The binder covers a patch of the target where greasy side chains sit beside a run of amide ones. The target is the UPF0033 domain-containing protein from Methylophilus, and the binder is a 68-residue minibinder. The structures and binding effects described here are all computed predictions; none was measured in the laboratory.

Target sequence: MHTNIDIELDLTGLDSPLPMLKTKELLDSLSSGQVVLVKTTAAGSEQNIRNLINNHPVTLLSLHKQDGVFNFLIEKDAAL

Starting binder sequence: SPEDRTYTADQMYEIVAPELPKEQIEDFRAYIEIVRAEGEVSYKELLGVIAGFMPPAQYRRVKALVDA

Predicted complex (target, then binder):
């Protein structure tokens, strides 16, 4: 099963609030239907990024945590 | 028009603090010091950033205040 990932953003090792700020910049730059993978390790970044997703025209396709790394798969919603 | 406004670090703090979840205060203060060093931020940047610090209900209340 494969989802095409257009952009990968590795934010591991960065302290809060940097992962949230950099994710916001990326989400603002996306075109409709683009899919991004965002990787973070900062403990607070899950909540910050969930807030971003809930407040932006994007959809969280999956969230997986493995070996201390949060992996957010996010899609920019289609324009109507 | 609200979209043409800019905000200093102190203005952002005063607008956001009443709705800011308690657990986000430290991270928001860290962001505010970045803004203080850089000057002012736009209306669009203010709304975009607070979207990471609060859930939708609080976000909408802050947006309504800024838009008024």
């Amino acid at each position: 099963m494969h989802t095409n990932i257009d952009i990968e953003l590795d934010l591991t090792g960065l302290d809060s609030p940097l992962p949230m700020l950099k994710t916001k910049e990326l989400l603002d730059s996306l075109s409709s239907g683009q899919v991004v993978l965002v990787k973070t390790t900062a403990a607070g970044s899950e909540q910050n990024i969930r807030n971003l997703i809930n407040n932006h025209p994007v959809t969280l396709l999956s969230l997986h945590k493995q070996d201390g790394v949060f992996n957010f798969l996010i899609e920019k919603d289609a324009a109507l | 028009s609200p979209e043409d406004r800019t905000y200093t670090a102190d203005q952002m703090y005063e607008i956001v603090a009443p709705e800011l979840p308690k657990e986000q205060i430290e991270d928001f203060r860290a962001y505010i010091e970045i803004v203080r060093a850089e000057g002012e931020v736009s209306y669009k940047e203010l709304l975009g950033v607070i979207a990471g610090f609060m859930p939708p209900a609080q976000y909408r209340r802050v947006k309504a205040l800024v838009d008024a």

The patch is built mainly from two target helices. One contributes L18, M20, L21 and K24, with S16 and P17 in the loop just before it. The other contributes N48, N51, L52, N54 and N55, with H56 just after. The first half is largely nonpolar, apart from the positive charge of K24. The second is rich in asparagine, whose side chain can both donate and accept hydrogen bonds.

In the starting model, binder helix 2 lies near the nonpolar half: Y31 packs against P17 and L21, while Q24 reaches N48 with a hydrogen bond. Binder helix 3 approaches both halves. V49 packs on L21 and F53 on M20, and the backbone of A51 and G52 hydrogen-bonds to N48, N51, L52 and N55. The loop residue M54 adds a backbone hydrogen bond to N55. On helix 4, P56 rests on N54 and Y59 on N55.

## Trial 1: A30K

The mutation A30K, on binder helix 2, may render the binder more potent at binding the target than the starting design, by prediction. A30 had no steady contact with the target. K30 packed against the target's P17, so a position that had been idle joined the interface. A likely reason is reach: lysine's long, flexible chain can cover a proline that alanine's single methyl group cannot. A30K was carried forward, and the design containing it became the running best.

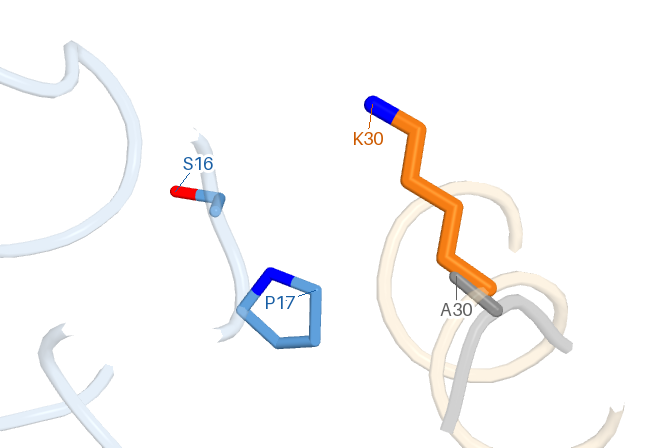
Close-up of A30K, with the old side chain in gray, the new one in orange and target residues S16 and P17 in blue. Each close-up shows one of several predicted models, with close polar atoms joined by dashes; the text follows the consensus of the predictions, so the two can differ.

## Trial 2: G52A

Predicted annotation for G52A, on binder helix 3: affinity-reducing relative to the running best. G52 had no side chain to offer, but its backbone hydrogen-bonded to the target's N48 and N51. A52 kept both bonds and added packing on M20 and L52, which on paper looks like an improvement. Elsewhere Y31 gained packing on P17, while Q24 lost its hydrogen bond to N48 and V49 its packing on L21. Those losses may have outweighed the small new contact, though the contact list alone cannot settle it. The mutation was dropped, and G52 stayed.

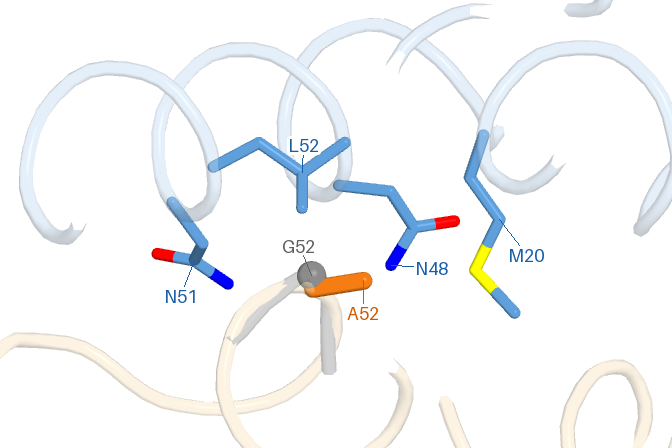
Close-up of G52A beside target residues M20, N48, N51 and L52.

## Trial 3: F28L and L47I

This trial combined F28L, on binder helix 2, with L47I, on helix 3. The double variant's predicted affinity for the target increased over the running best. Neither position touched the target steadily before or after, so any benefit must have been indirect. Around them, F53 gained a backbone hydrogen bond to the target's N51. Against that, Q24 lost its bond to N48, V49 its packing on L21, and A51 its packing on N55.

More contacts were lost than gained, so the contacts don't explain the improvement. Both mutations exchange one nonpolar side chain for another, and they may have altered how the binder's own helices fit together, but nothing here shows that directly. Nor can the credit be divided between them, since they were tested only as a pair. Both were carried forward.

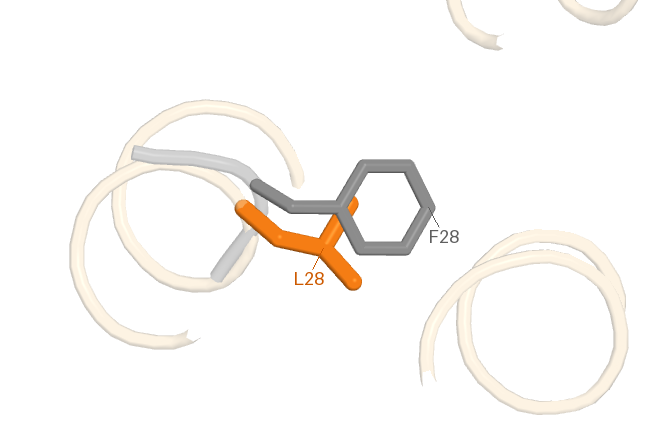
Close-up of F28L, with no target residue near enough to be drawn.

## Trial 4: I25A and R60K

I25A, on binder helix 2, was paired with R60K, on helix 4. As a result of the pair, predicted affinity decreases from that of the running best. None of the four side chains, old or new, made steady contact with the target, and no other contact changed. The interface therefore offers no explanation. I25A removes much of a nonpolar side chain, whereas R60K preserves a positive charge, but the trial cannot show which mutation did the harm. The running best kept I25 and R60.

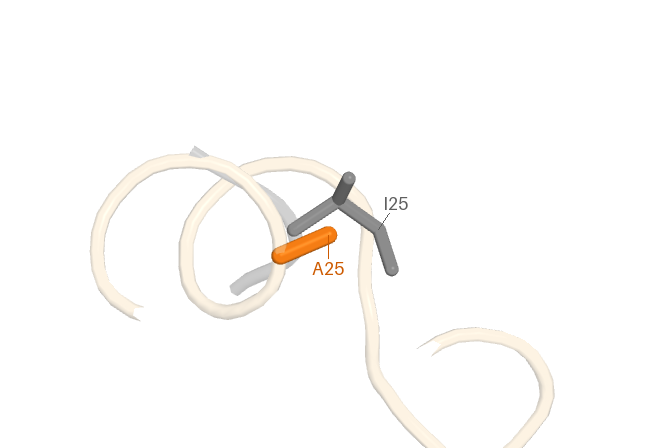
Close-up of I25A, with no target residue near enough to be drawn.

## Trial 5: K44N and Y59L

Here K44N, on binder helix 3, was joined by Y59L, on helix 4. One would expect the double variant, compared with the running best, to bind the target far more weakly. K44 had hydrogen-bonded through its backbone to the target's K24 and packed on D28; N44 did neither. At the other site, L59 still packed on N55, as Y59 had, but without an aromatic ring. P56 gained packing on N55, and F53 lost its backbone bond to N51.

The loss at position 44 is the clearest change. Lysine's positive charge also suits a neighbor such as the negatively charged D28, and neutral asparagine gives that up. Even so, the two mutations came together, and the large predicted loss belongs to the pair. Both were discarded.

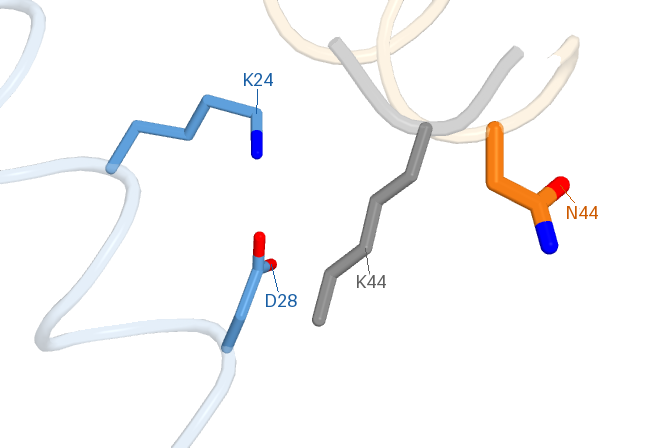
Close-up of K44N beside target residues K24 and D28.

## Trial 6: Y59F

Scored Y59F, on binder helix 4, against the running best. Predicted verdict: neutral. The mutation removes only tyrosine's hydroxyl group and leaves the aromatic ring. Y59 packed on the target's N55, and F59 did the same. The likely inference is that the hydroxyl contributes little here, which agrees with its having no recorded hydrogen bond to the target. With nothing gained, the running best retained Y59.

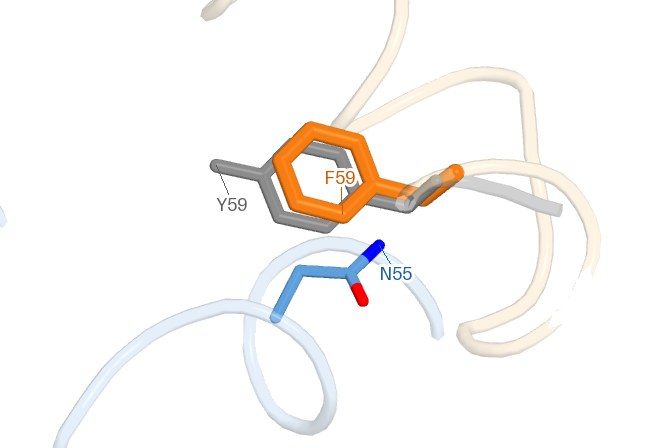
Close-up of Y59F beside target residue N55.

## Trial 7: A51R

The mutation A51R, on binder helix 3, may render the binder less potent at binding the target than the running best, by prediction. Through its backbone, A51 hydrogen-bonded to the target's L52 and N55. R51 kept those bonds and added more: its side chain hydrogen-bonded to the backbone of N55 and packed on N55 and H56. Elsewhere, D27 came to pack on P17, and E45 formed a salt bridge with K24.

Every recorded change was a gain, yet the prediction worsened. One possible reason is that a long, charged side chain is costly to bury in a place that had held only a methyl group. The mutation was rejected, a reminder that a longer list of contacts is not the same as tighter binding.

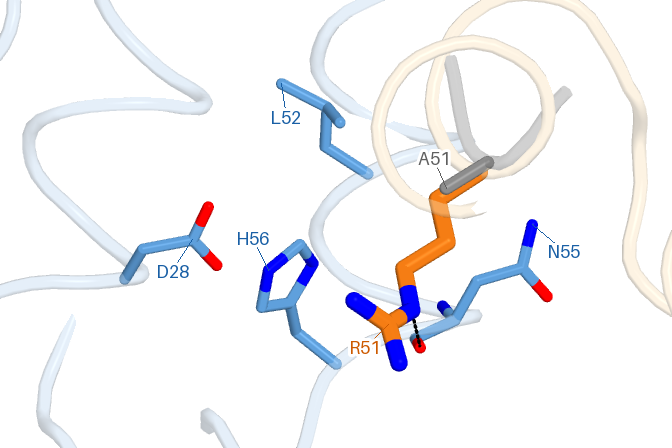
Close-up of A51R beside target residues D28, L52, N55 and H56.

## Trial 8: I50L and G52M

I50L and G52M both fall on binder helix 3. Predicted annotation for the pair: affinity-reducing against the running best. Position 50 sat at the edge of the interface, and leucine grazed the target's N55 as lightly as isoleucine had. Position 52 changed much more. M52 kept the backbone bonds to N48 and N51 and laid its long side chain over M20, K24 and L52.

As with G52A, added packing did not bring a better prediction. The bulk of methionine may be poorly accommodated here, but I50L came with it, so the blame cannot be assigned with certainty. Neither mutation was kept.

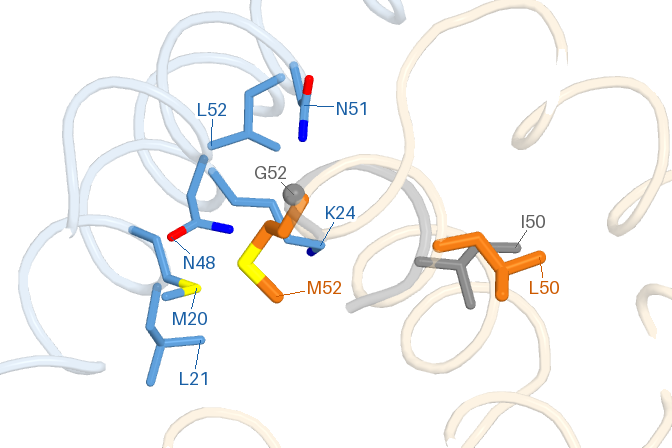
Close-up of G52M and I50L beside target residues M20, L21, K24, N48, N51 and L52.

## Trial 9: A51Y

The A51Y variant's predicted affinity for the target decreased by a large margin from the running best. A51 had made its backbone hydrogen bonds to the target's L52 and N55. With Y51 the modelling settled on no dependable arrangement of the complex, so no new contacts can be read with any trust. Size is the likeliest problem: tyrosine is far bulkier than alanine, and arginine had also fared worse at this position. A51 remained in the running best.

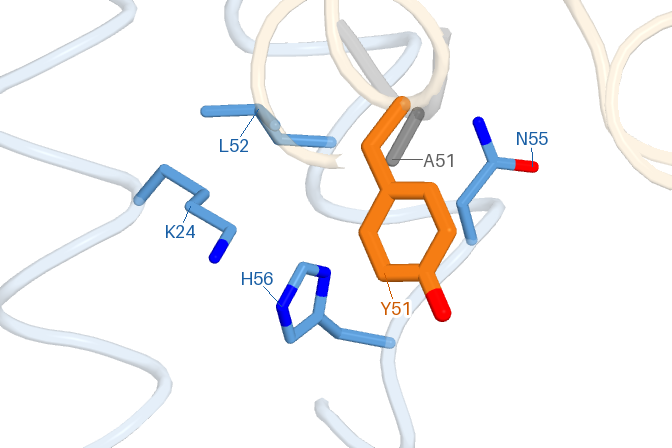
Close-up of A51Y beside target residues K24, L52, N55 and H56.

## Trial 10: G52T

As a result of G52T, on binder helix 3, predicted affinity increases over the running best. The backbone bonds from position 52 to the target's N48 and N51 survived, and T52 added packing on M20 and L52. Around it, Q24 regained its hydrogen bond to N48, D27 packed on M20, and I34 packed on L21. The one loss was A51's backbone bond to L52.

A52 had packed on the same two residues without benefit, so that packing alone is not a sufficient reason. Threonine also brings a hydroxyl group, which may suit surroundings that mix nonpolar and amide side chains, although no hydrogen bond from it was recorded. G52T was carried forward into a new running best.

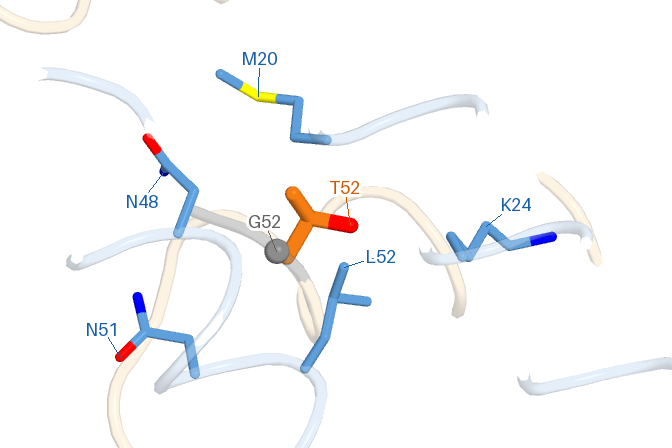
Close-up of G52T beside target residues M20, K24, N48, N51 and L52.

## Trial 11: T52V

One would expect the T52V variant, compared with the running best, to bind the target more weakly. Valine is close to threonine in size and shape but has a methyl group in place of the hydroxyl, which makes this a sharp test of polarity. V52 kept the backbone bonds to the target's N48 and N51 and the packing on M20, but packed on N48 instead of L52. A51 recovered its backbone bond to L52, while D27 lost its packing on M20 and I34 its packing on P17. The result supports the inference that the hydroxyl is useful here. T52 stayed.

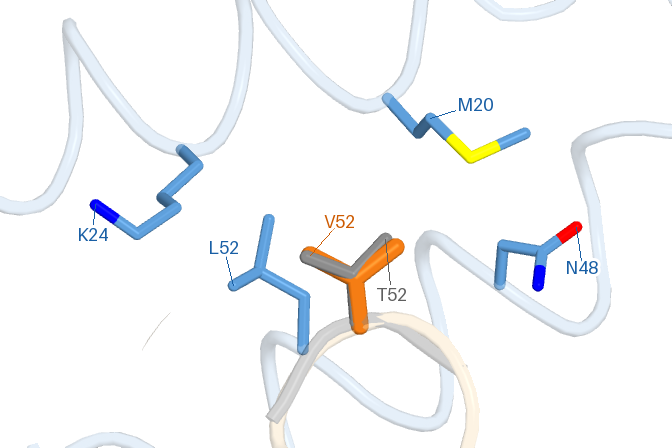
Close-up of T52V beside target residues M20, K24, N48 and L52.

## Trial 12: M54E

Scored M54E, in the loop after binder helix 3, against the running best. Predicted verdict: a large loss. M54 had hydrogen-bonded through its backbone to the target's N55, and E54 made no steady contact at all. The damage spread: I34 lost its packing on P17, and F53 its backbone bond to N51. Replacing a nonpolar side chain with a negatively charged one probably disfavored the loop's position against the target. The running best kept M54.

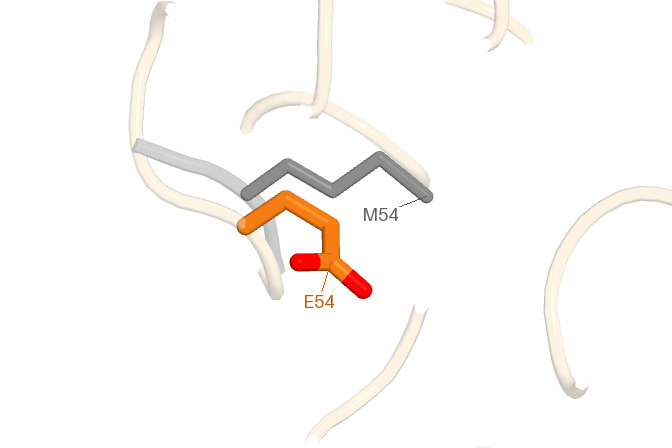
Close-up of M54E, with the old binder laid onto the new pose and no target residue near enough to be drawn.

## Trial 13: I34P

The mutation I34P, on binder helix 2, may render the binder far less potent at binding the target than the running best, by prediction. I34 had packed on the target's P17 and L21, in the nonpolar half of the patch. For P34 the predicted complex was too uncertain to give trustworthy contacts. Proline lacks the backbone N–H that a helix normally uses for hydrogen bonding, so it probably disturbed helix 2 as well as removing a useful side chain. The mutation was dropped.

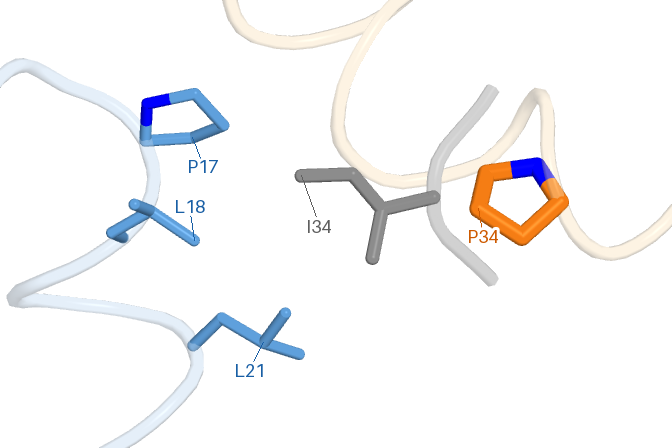
Close-up of I34P beside target residues P17, L18 and L21.

## Trial 14: K30R

Predicted annotation for K30R, on binder helix 2: affinity-neutral relative to the running best. K30 packed on the target's P17, and R30 did too. Both side chains are long and positively charged, and that shared character is probably why the exchange made little difference. K30 was retained.

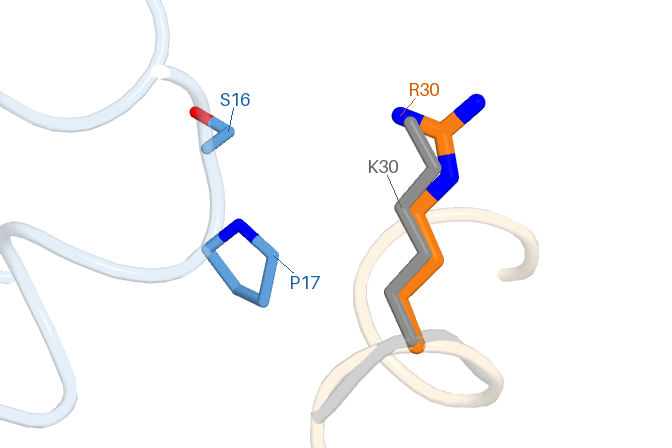
Close-up of K30R beside target residues S16 and P17.

## Trial 15: M54G

The M54G variant's predicted affinity for the target decreased greatly from the running best. M54 had supplied a backbone hydrogen bond to the target's N55. Glycine has a backbone too, but the model with G54 could not place the binder convincingly, so the fate of that bond is unknown. Glycine removes the whole side chain and makes a loop more flexible, either of which may have cost binding. M54 stayed in place.

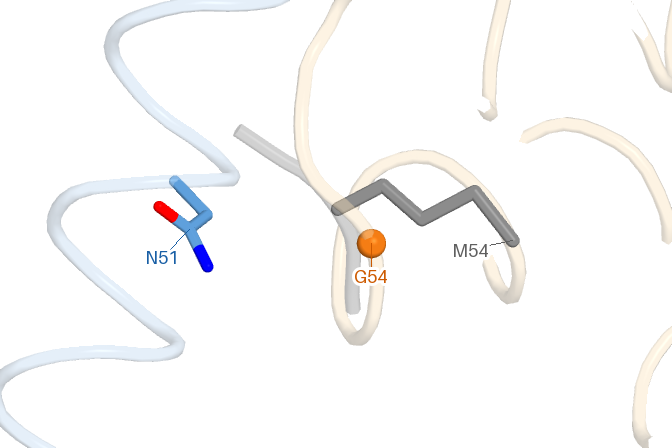
Close-up of M54G beside target residue N51.

## Trial 16: P56W

As a result of P56W, at binder helix 4, predicted affinity decreases sharply from that of the running best. P56 had packed on the target's N54. W56 left the complex without a reliable predicted pose, so its contacts cannot be compared. Tryptophan is much larger than proline, and crowding is a reasonable inference. The mutation was not carried forward.

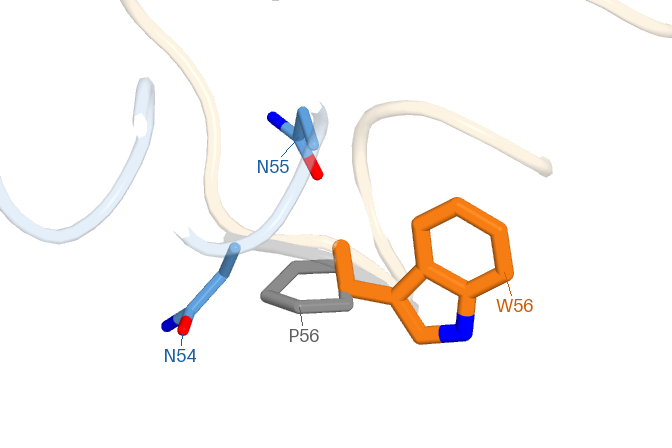
Close-up of P56W beside target residues N54 and N55.

## The overall best

The best design is the one reached at G52T. It carries A30K, F28L, L47I and G52T, and is predicted to bind far more strongly than the starting binder.

Final binder sequence: SPEDRTYTADQMYEIVAPELPKEQIEDLRKYIEIVRAEGEVSYKELIGVIATFMPPAQYRRVKALVDA

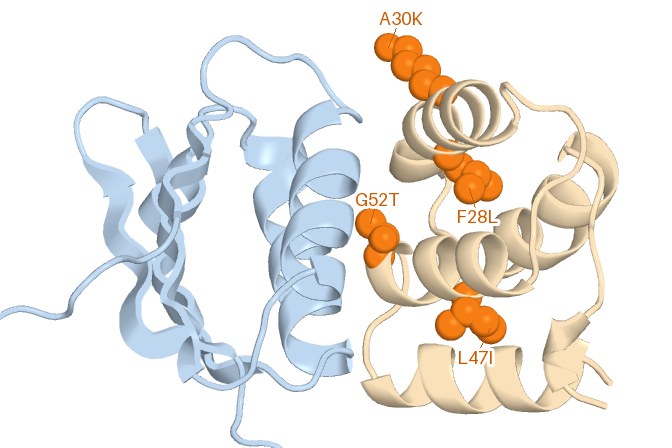
The whole final complex, with the target in pale blue, the binder in pale orange and the side chains that differ from the start as orange spheres.

## What this target wants from a binder

The predictions favor a binder whose helix 2 covers the nonpolar half of the patch. Y31 and I34 pack there on the target's P17 and L21, with Y31 also reaching M20. Position 30 favors a long, positively charged side chain over P17, with lysine and arginine about equal. Proline at position 34 is to be avoided.

Against the asparagine-rich half, the predictions favor a closely fitted helix 3. Position 51 should stay small, since arginine and tyrosine both fared worse than alanine. Position 52 favors threonine: glycine, alanine and valine were all predicted weaker, directly or by comparison through the running best, and methionine failed in company with I50L. F53 packs on M20 and was never varied.

In the loop, M54 is best left alone, since both a charged residue and glycine brought large predicted losses. On helix 4, P56 should not become tryptophan. Position 59 tolerates either tyrosine or phenylalanine against N55; leucine is doubtful, having been tried only alongside K44N. That same doubt covers K44, though its contacts with K24 and D28 argue for keeping it.

Finally, added contacts did not reliably bring better predictions, and the helpful pair F28L and L47I touched the target nowhere. The predictions favor side chains that suit their surroundings over side chains that merely reach further.